Side-chain changes in a minibinder against a bacterial response regulator

The target was a bacterial DNA-binding response regulator.

Target sequence: MCNILMVTDDLALKKNLLTLLNKYFVNVFLLPHATSANKALAIAKTHQPEIVMIDLNLPSEDAFLLPNQLLALHPNLRSIMVDDDANCQHAQTAIRLGAIDYLVQPLIEEEALNSIHRAIISLNQVSLLNHRKEDATATQNETILPMIQYIHSHAFEDINLDSLADFMHLNKNYLCQLFKKEVGMTYIAYLNQFRIEQAKLFLRTTTDKLAVIAEKVGYKDPAYFSRIFKKITGISPHHYRQTYVGDLRTFELQPV

Starting binder sequence: SSDDAEVKRLIRELIDLLERIAGMKRYFEELREHLRISDDQEFFIEQLVTFIEVRGIHKNPEVREILRRILRHLRGNPVARRIIRDALAQ

Computed backbone of the complex, before any changes:
């Protein structure tokens, strides 16, 4: 179960999120929403948020401080920023804070789904797989957990649906249907989102050339990597790194 | 108040009914855990009514009857009352 905290005083935005979560997800729970940064911190002390969605139009200016404050309480937290108008400096700040995404209202359903999926994938590398193994007396997840573990262990290699099907000893069509049902997206979409989240980490923590990063995360063609990165994140890998590197103190600290 | 206690009992009954109809055991167990420690009527009503509407369960006679009973006992919560009234109007 993945806990999401919404930080907004906009009741329509909260309702749209709850509707979207009920429509497309089976393993996500929306916590009581927070109408301020102080309320969000209070909820984070008594609950276990794994994803926070922050409305940047909160009346308080504390919205940009909140991700780091929540990370101090929950080191594995993932954040998504929501704005009412496109703002280049807000988007750049979201990148520097390590947010999964920066979304603009009105929320386009596909964009919101993709952002939440990327956050869940980023979290699923460790905690959800371990939780399912520990709690699972039900057999219906026996197949999905090995598939996810195989993908995470081999994501940076030349992996495809045929290699996953061979590893699982399963029919490819059944595996596609099972994966989409249990994960909520196609195998290819999942793999690309996982690789791009890992590419963001390399872009923030190393000085490797973009072609080297592309290879490290499993892309043979740097041009294809750049197109997928921009499709998923909205900006080029070069622009992503340039924005993060603009804060020179980030290289010395390496905590995010 | 006895009305607030009855709303909480009816919310628990609605959770149990929706799990029987739709499954999703882990989601409804999470709601039960929150219900043990919270008296936030609006939160539970919004969660459950949104689930009902999205899953197309709003025409189920048992669901509608529990919603009517909750509405009769709600006091001083106009947002929660509106949510239920809108669901019953469908």
């Amino acid at each position: 179960m993945c806990n999401i905290l919404m930080v907004t005083d906009d009741l329509a935005l909260k309702k749209n999120l709850l509707t979207l979560l009920n429509k497309y997800f089976v393993n996500v729970f929306l916590l009581p929403h927070a109408t301020s940064a102080n309320k969000a911190l209070a909820i984070a002390k008594t609950h276990q948020p794994e994803i926070v969605m922050i409305d940047l139009n909160l009346p308080s200016e504390d919205a940009f401080l909140l991700p780091n404050q929540l990370l101090a309480l929950h080191p594995n937290l993932r954040s998504i920023m929501v704005d009412d108008d496109a703002n280049c400096q807000h988007a750049q700040t979201a990148i520097r804070l390590g947010a999964i995404d920066y979304l603009v209202q009105p929320l386009i359903e596909e964009e919101a789904l993709n952002s939440i999926h990327r956050a869940i994938i980023s979290l699923n590398q460790v905690s959800l797989l371990n939780h399912r193994k520990e709690d699972a007396t039900a057999t219906q997840n026996e197949t999905i957990l090995p598939m996810i573990q195989y993908i995470h262990s081999h994501a940076f290699e030349d992996i495809n649906l045929d290699s996953l099907a061979d590893f699982m000893h399963l029919n490819k069509n059944y595996l596609c249907q099972l994966f989409k049902k249990e994960v909520g997206m196609t195998y290819i979409a999942y793999l690309n989102q996982f690789r791009i989240e890992q590419a963001k980490l390399f872009l923030r923590t190393t000085t490797d050339k973009l072609a080297v990063i592309a290879e490290k995360v499993g892309y043979k063609d740097p041009a294809y990597f750049s197109r997928i990165f921009k499709k998923i994140t909205g900006i080029s890998p070069h622009h992503y790194r340039q924005t993060y590197v603009g804060d020179l103190r980030t290289f010395e600290l390496q905590p995010v | 108040s006895s009305d607030d206690a009855e709303v909480k009992r009816l919310i628990r009954e609605l959770i149990d009914l929706l799990e029987r109809i739709a499954g999703m055991k882990r989601y409804f167990e999470e709601l039960r855990e929150h219900l043990r420690i919270s008296d936030d009527q609006e939160f539970f009503i919004e969660q459950l009514v949104t689930f009902i509407e999205v899953r197309g369960i709003h025409k189920n006679p048992e669901v509608r009857e529990i919603l009517r009973r909750i509405l009769r006992h709600l006091r001083g919560n106009p947002v929660a009352r509106r949510i239920i009234r809108d669901a019953l109007a469908q």

Every structure and effect described here rests on computer prediction rather than measurement.

The first step combined Y27F, in the binder's second helix, with F43R, in its third. Next to the starting design, which served as the reference, this variant was predicted to bind far worse. Binder Y27 had rested against target F29, and binder F43 against target F29, L31 and P32, but the variant could not be placed reliably. A charged arginine plausibly suited that nonpolar patch poorly, although its effect could not be separated from the loss of the tyrosine hydroxyl. Neither mutation was kept.

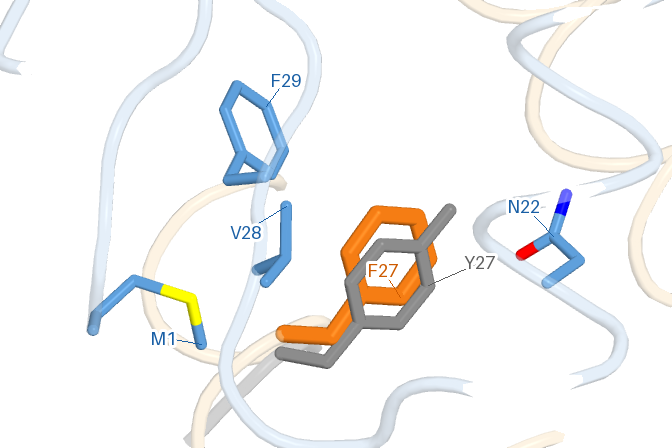
Y27F near target M1, N22, V28 and F29, with the variant laid onto the earlier pose, the old side chain in gray, the new one in orange and target residues in blue. Dashes in these pictures mark polar contacts in a single prediction; only those that persist from model to model count as bonds in the text.

The second step paired Y27I with H34Y, both in the second helix. For this binder, the pair greatly hindered predicted binding. Both original rings had touched target F29, and the variant had no dependable binding position. A branched isoleucine and a larger ring may have fitted badly around that phenylalanine, but either could have been responsible. The reference stayed unchanged.

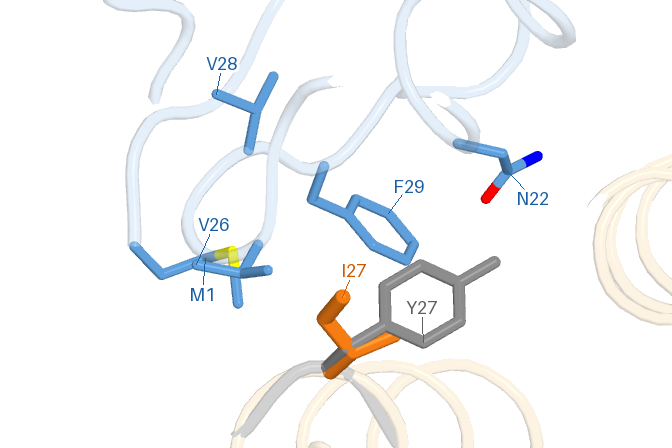
Y27I near target M1, N22, V26, V28 and F29, with the variant laid onto the earlier pose.

Introduced into the third helix at the third step, E46M was a large improvement for predicted binding. The glutamate had formed a salt bridge with target K14 and touched target L18. Methionine lay against both, and binder V79 gained a contact with target L11. Exposed salt bridges often contribute little because water competes for the charges, so a flexible nonpolar chain probably made better use of the leucine and the lysine's hydrocarbon stem. This variant became the reference.

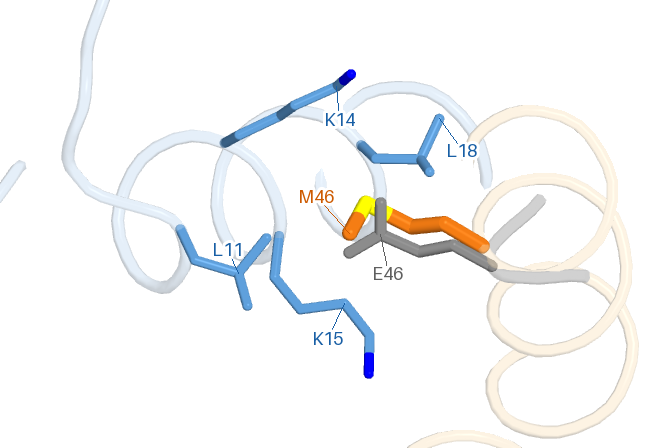
E46M with target L11, K14, K15 and L18.

With T50N, the fourth step, predicted binding stayed about where it was. In the third helix, the threonine had touched target K15, L18 and T19. Asparagine kept the L18 contact and formed hydrogen bonds to target T19 and N22. Binder F51 and R55 also engaged target N22, but binder E53 lost its salt bridge to target K15, and binder V79 left target L11. The gains and losses apparently cancelled, and the reference retained threonine.

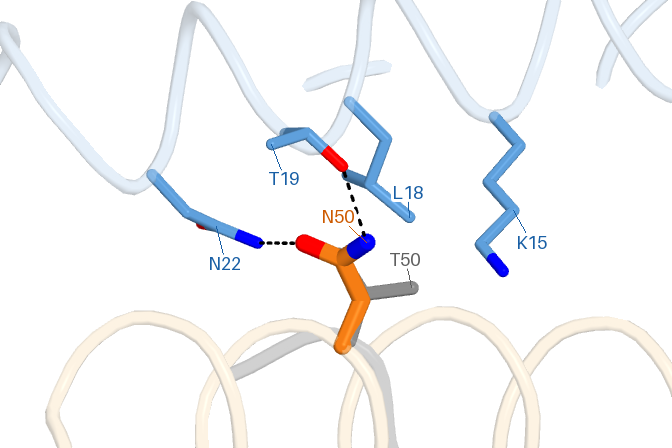
T50N with target K15, L18, T19 and N22.

The fifth step made E30A in the second helix. Compared with the reference, the variant was expected to bind far worse. Alanine still touched target F29, as glutamate had, while binder M24, in a loop, lost its contact with target V26. The glutamate's reach or charge may have mattered, but the contacts did not fully explain so large a drop. The mutation was set aside.

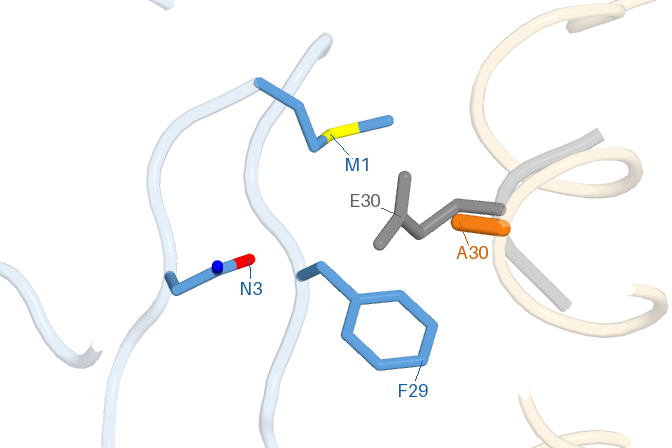
E30A with target M1, N3 and F29.

The sixth step joined L31M, in the second helix, with T50N. Together they helped modelled binding. Binder M31 lay against target F29, as the leucine had. Binder N50 again formed hydrogen bonds to target T19 and N22, with the same surrounding gains and losses as before, and binder R55 now bonded to the backbone of target F25 as well as N22. Since T50N alone had been neutral, methionine appeared to make the difference, by itself or in concert with asparagine, perhaps by moulding more closely to the ring. Both mutations joined E46M in the new reference.

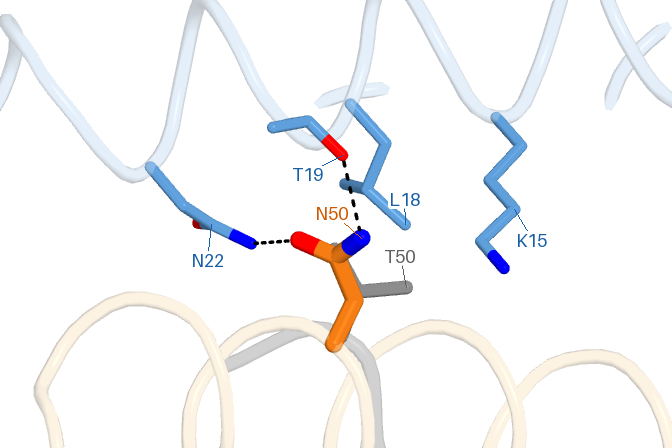
T50N with target K15, L18, T19 and N22.

Placed in the third helix at the seventh step, F43W was a setback for predicted binding. Tryptophan met target F29, L31 and P32 just as phenylalanine had, but binder R55 lost its hydrogen bond to the backbone of target F25. The larger ring may have nudged the helix out of its preferred seat. Phenylalanine was retained.

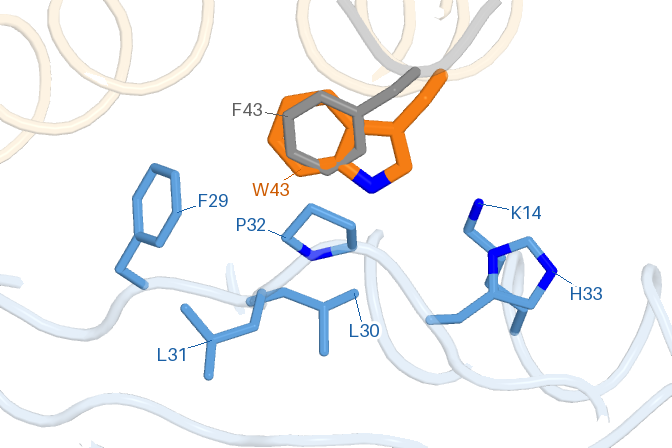
F43W with target K14, F29, L30, L31, P32 and H33.

The eighth step brought Y27T to the second helix and R55Q to the third, and computed binding went down sharply. Threonine traded the tyrosine's contact with target F29 for a hydrogen bond to the backbone of target N27, a residue that binder R26 now also touched. Glutamine kept the arginine's backbone bond to target N22 but not the one to target F25. The new contacts seemingly could not make up for a missing ring, a shorter hydrogen-bond donor, or both. Neither mutation was carried forward.

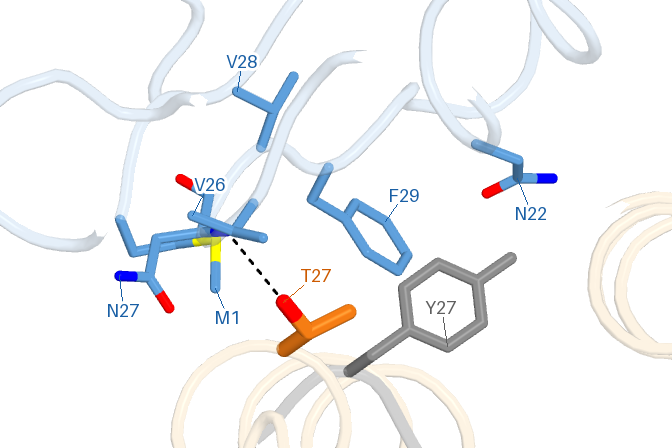
Y27T with target M1, N22, V26, N27, V28 and F29.

The ninth step combined A22L, in the first helix, with E30M, in the second. Beside the reference, this variant was predicted to bind much more weakly. Binder position 22 made no steady target contact with either side chain. Methionine kept the glutamate's contact with target F29 and added target M1. Meanwhile, binder F43 moved from target F29 and L31 to target K14 and H33, and binder M24 left target V26. This suggested a shift away from the nonpolar patch, though neither mutation was tested alone. Both were dropped.

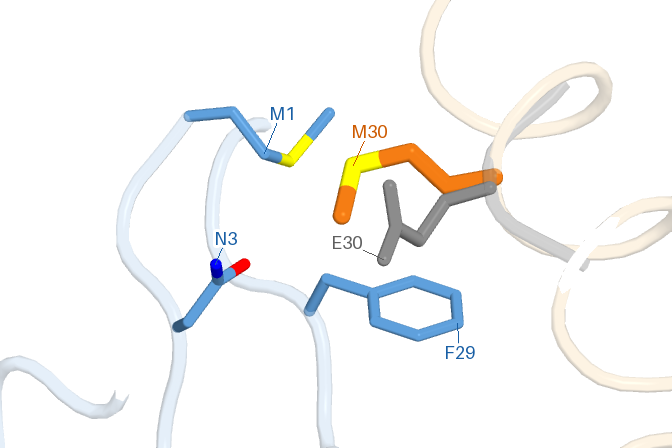
E30M with target M1, N3 and F29, with the old binder laid onto the new pose.

In the tenth step, E30D strongly hindered predicted binding. Aspartate preserved the charge at this second-helix position but was one carbon shorter, and it touched target M1 instead of target F29. Taken with the alanine and methionine variants, this suggested that the site favored glutamate's length and charge together. The reference kept E30.

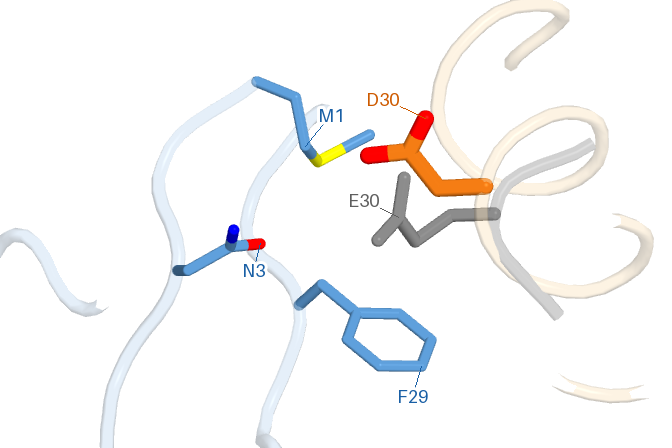
E30D with target M1, N3 and F29.

Introduced into the third helix at the eleventh step, Q47V and F51T were a major setback for modelled binding. Binder Q47 had touched target L18 and formed a hydrogen bond to the backbone of target L30, while binder F51 had leaned against target N22. No trustworthy arrangement emerged for the variant. A valine side chain cannot make that bond, and both replacements branch close to the backbone, which helices tend to disfavor. Either factor could have contributed, and the pair was discarded.

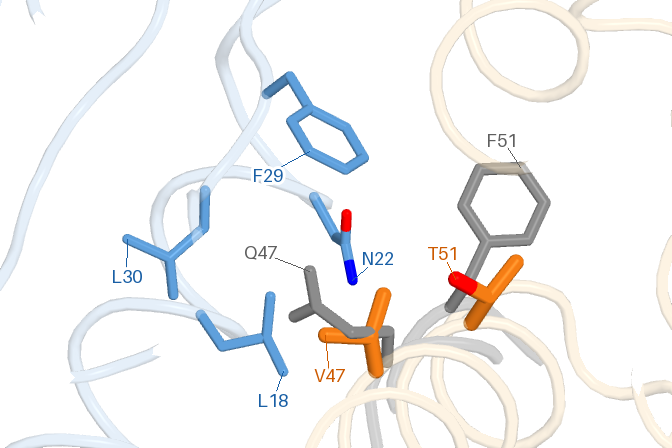
Q47V and F51T with target L18, N22, F29 and L30.

With F43I, the twelfth step, predicted binding fell steeply. The third-helix phenylalanine had covered target F29, L31 and P32, whereas the isoleucine variant's placement was uncertain. Nonpolar character alone was apparently not enough. Given the tryptophan result, the patch seemed to favor a flat ring of phenylalanine's size, and binder F43 stayed.

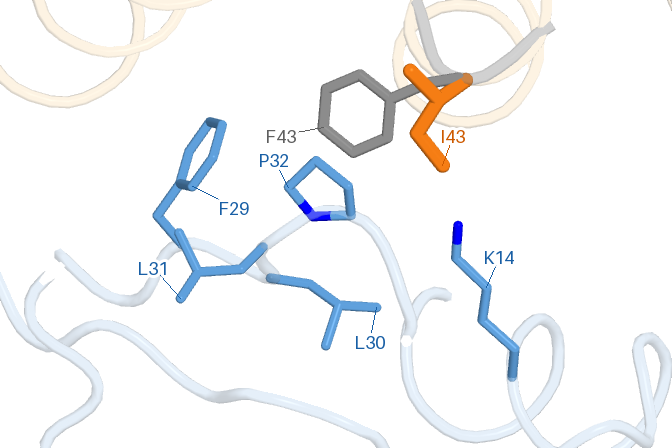
F43I near target K14, F29, L30, L31 and P32, with the variant laid onto the earlier pose.

The thirteenth step coupled R26K, in the second helix, with F43I. Relative to the reference, the variant was computed to bind far worse. Binder R26 had only grazed target M1 and N27, and again no reliable complex emerged. F43I alone had already caused a large drop, so the missing ring was the likely cause, and exchanging one positive side chain for another did not compensate. The reference stood.

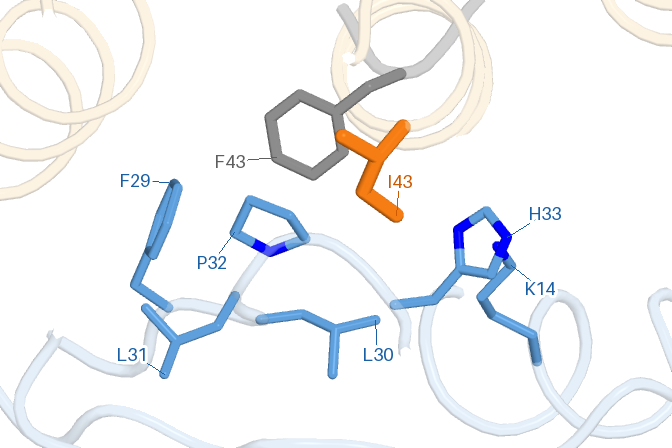
F43I with target K14, F29, L30, L31, P32 and H33.

The fourteenth step made N50F and R55A in the third helix. For this binder, they severely hindered predicted binding. Binder N50 had formed hydrogen bonds to target T19 and N22, and binder R55 to the backbone of target N22 and F25. Neither new side chain could supply those bonds, and the phenylalanine may also have crowded the target helix. The variant's position was too uncertain to check either idea, and neither mutation was kept.

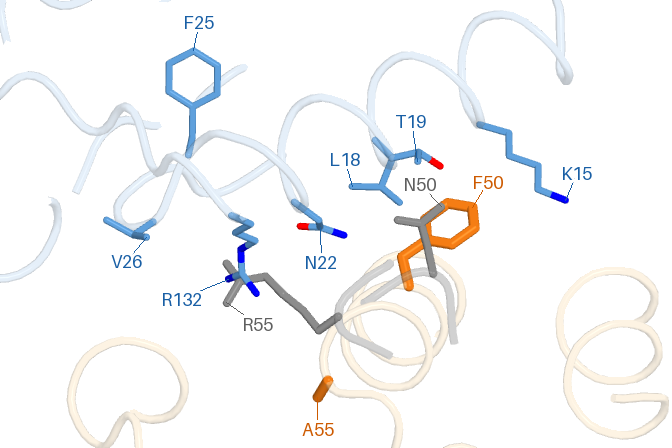
N50F and R55A with target K15, L18, T19, N22, F25, V26 and R132.

Made in the third helix at the fifteenth step, F51D was a large setback for expected binding. Phenylalanine had lain against target N22, which aspartate scarcely reached, and binder R55 lost its bonds to the backbone of target N22 and F25. The ring may have braced the arginine one helical turn away, whereas a negative charge could have drawn it off the target. The mutation was not adopted.

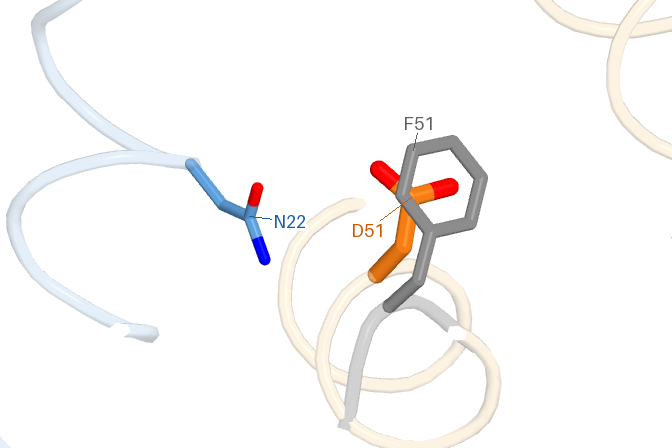
F51D with target N22.

The best design overall was the reference from the sixth step, carrying L31M, E46M and T50N. It was predicted to bind far better than the start, with a confidently modelled interface.

Final binder sequence: SSDDAEVKRLIRELIDLLERIAGMKRYFEEMREHLRISDDQEFFIMQLVNFIEVRGIHKNPEVREILRRILRHLRGNPVARRIIRDALAQ

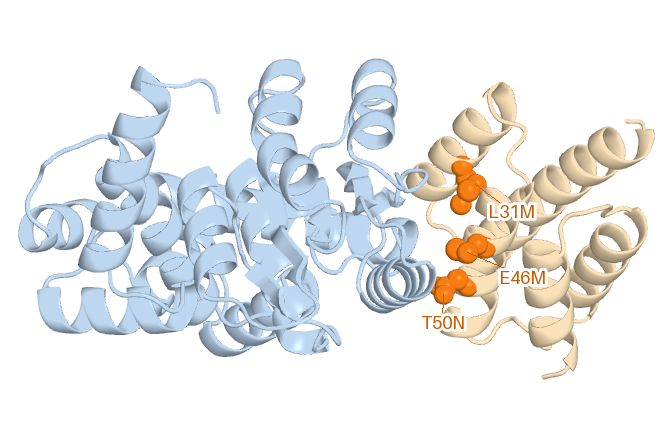
The whole final complex, with the target in pale blue, the binder in pale orange and the side chains changed by L31M, E46M and T50N as orange spheres.

The predictions favored a binder that surrounded target F29 with Y27, E30, M31 and H34 from its second helix and F43 from its third. Phenylalanine was the best side chain tried at binder position 43, where it also covered target L31 and P32, and glutamate was the best at position 30. Tyrosine at 27 and histidine at 34 looked worth keeping, though they were changed only in double mutants. Beside target K14, methionine at binder position 46 was strongly preferred to a salt-bridging glutamate.

The predictions also favored polar side chains able to reach the target backbone, with binder Q47 bonding to target L30 and binder R55 to target N22 and F25, although that evidence came largely from paired mutations. A ring at binder position 51 appeared to support this region, and asparagine at 50 served about as well as threonine. The changes to avoid were enlarging or removing the ring at binder position 43, shortening or neutralizing the glutamate at 30, putting an acid at 51, and stripping the third helix of its hydrogen-bonding side chains.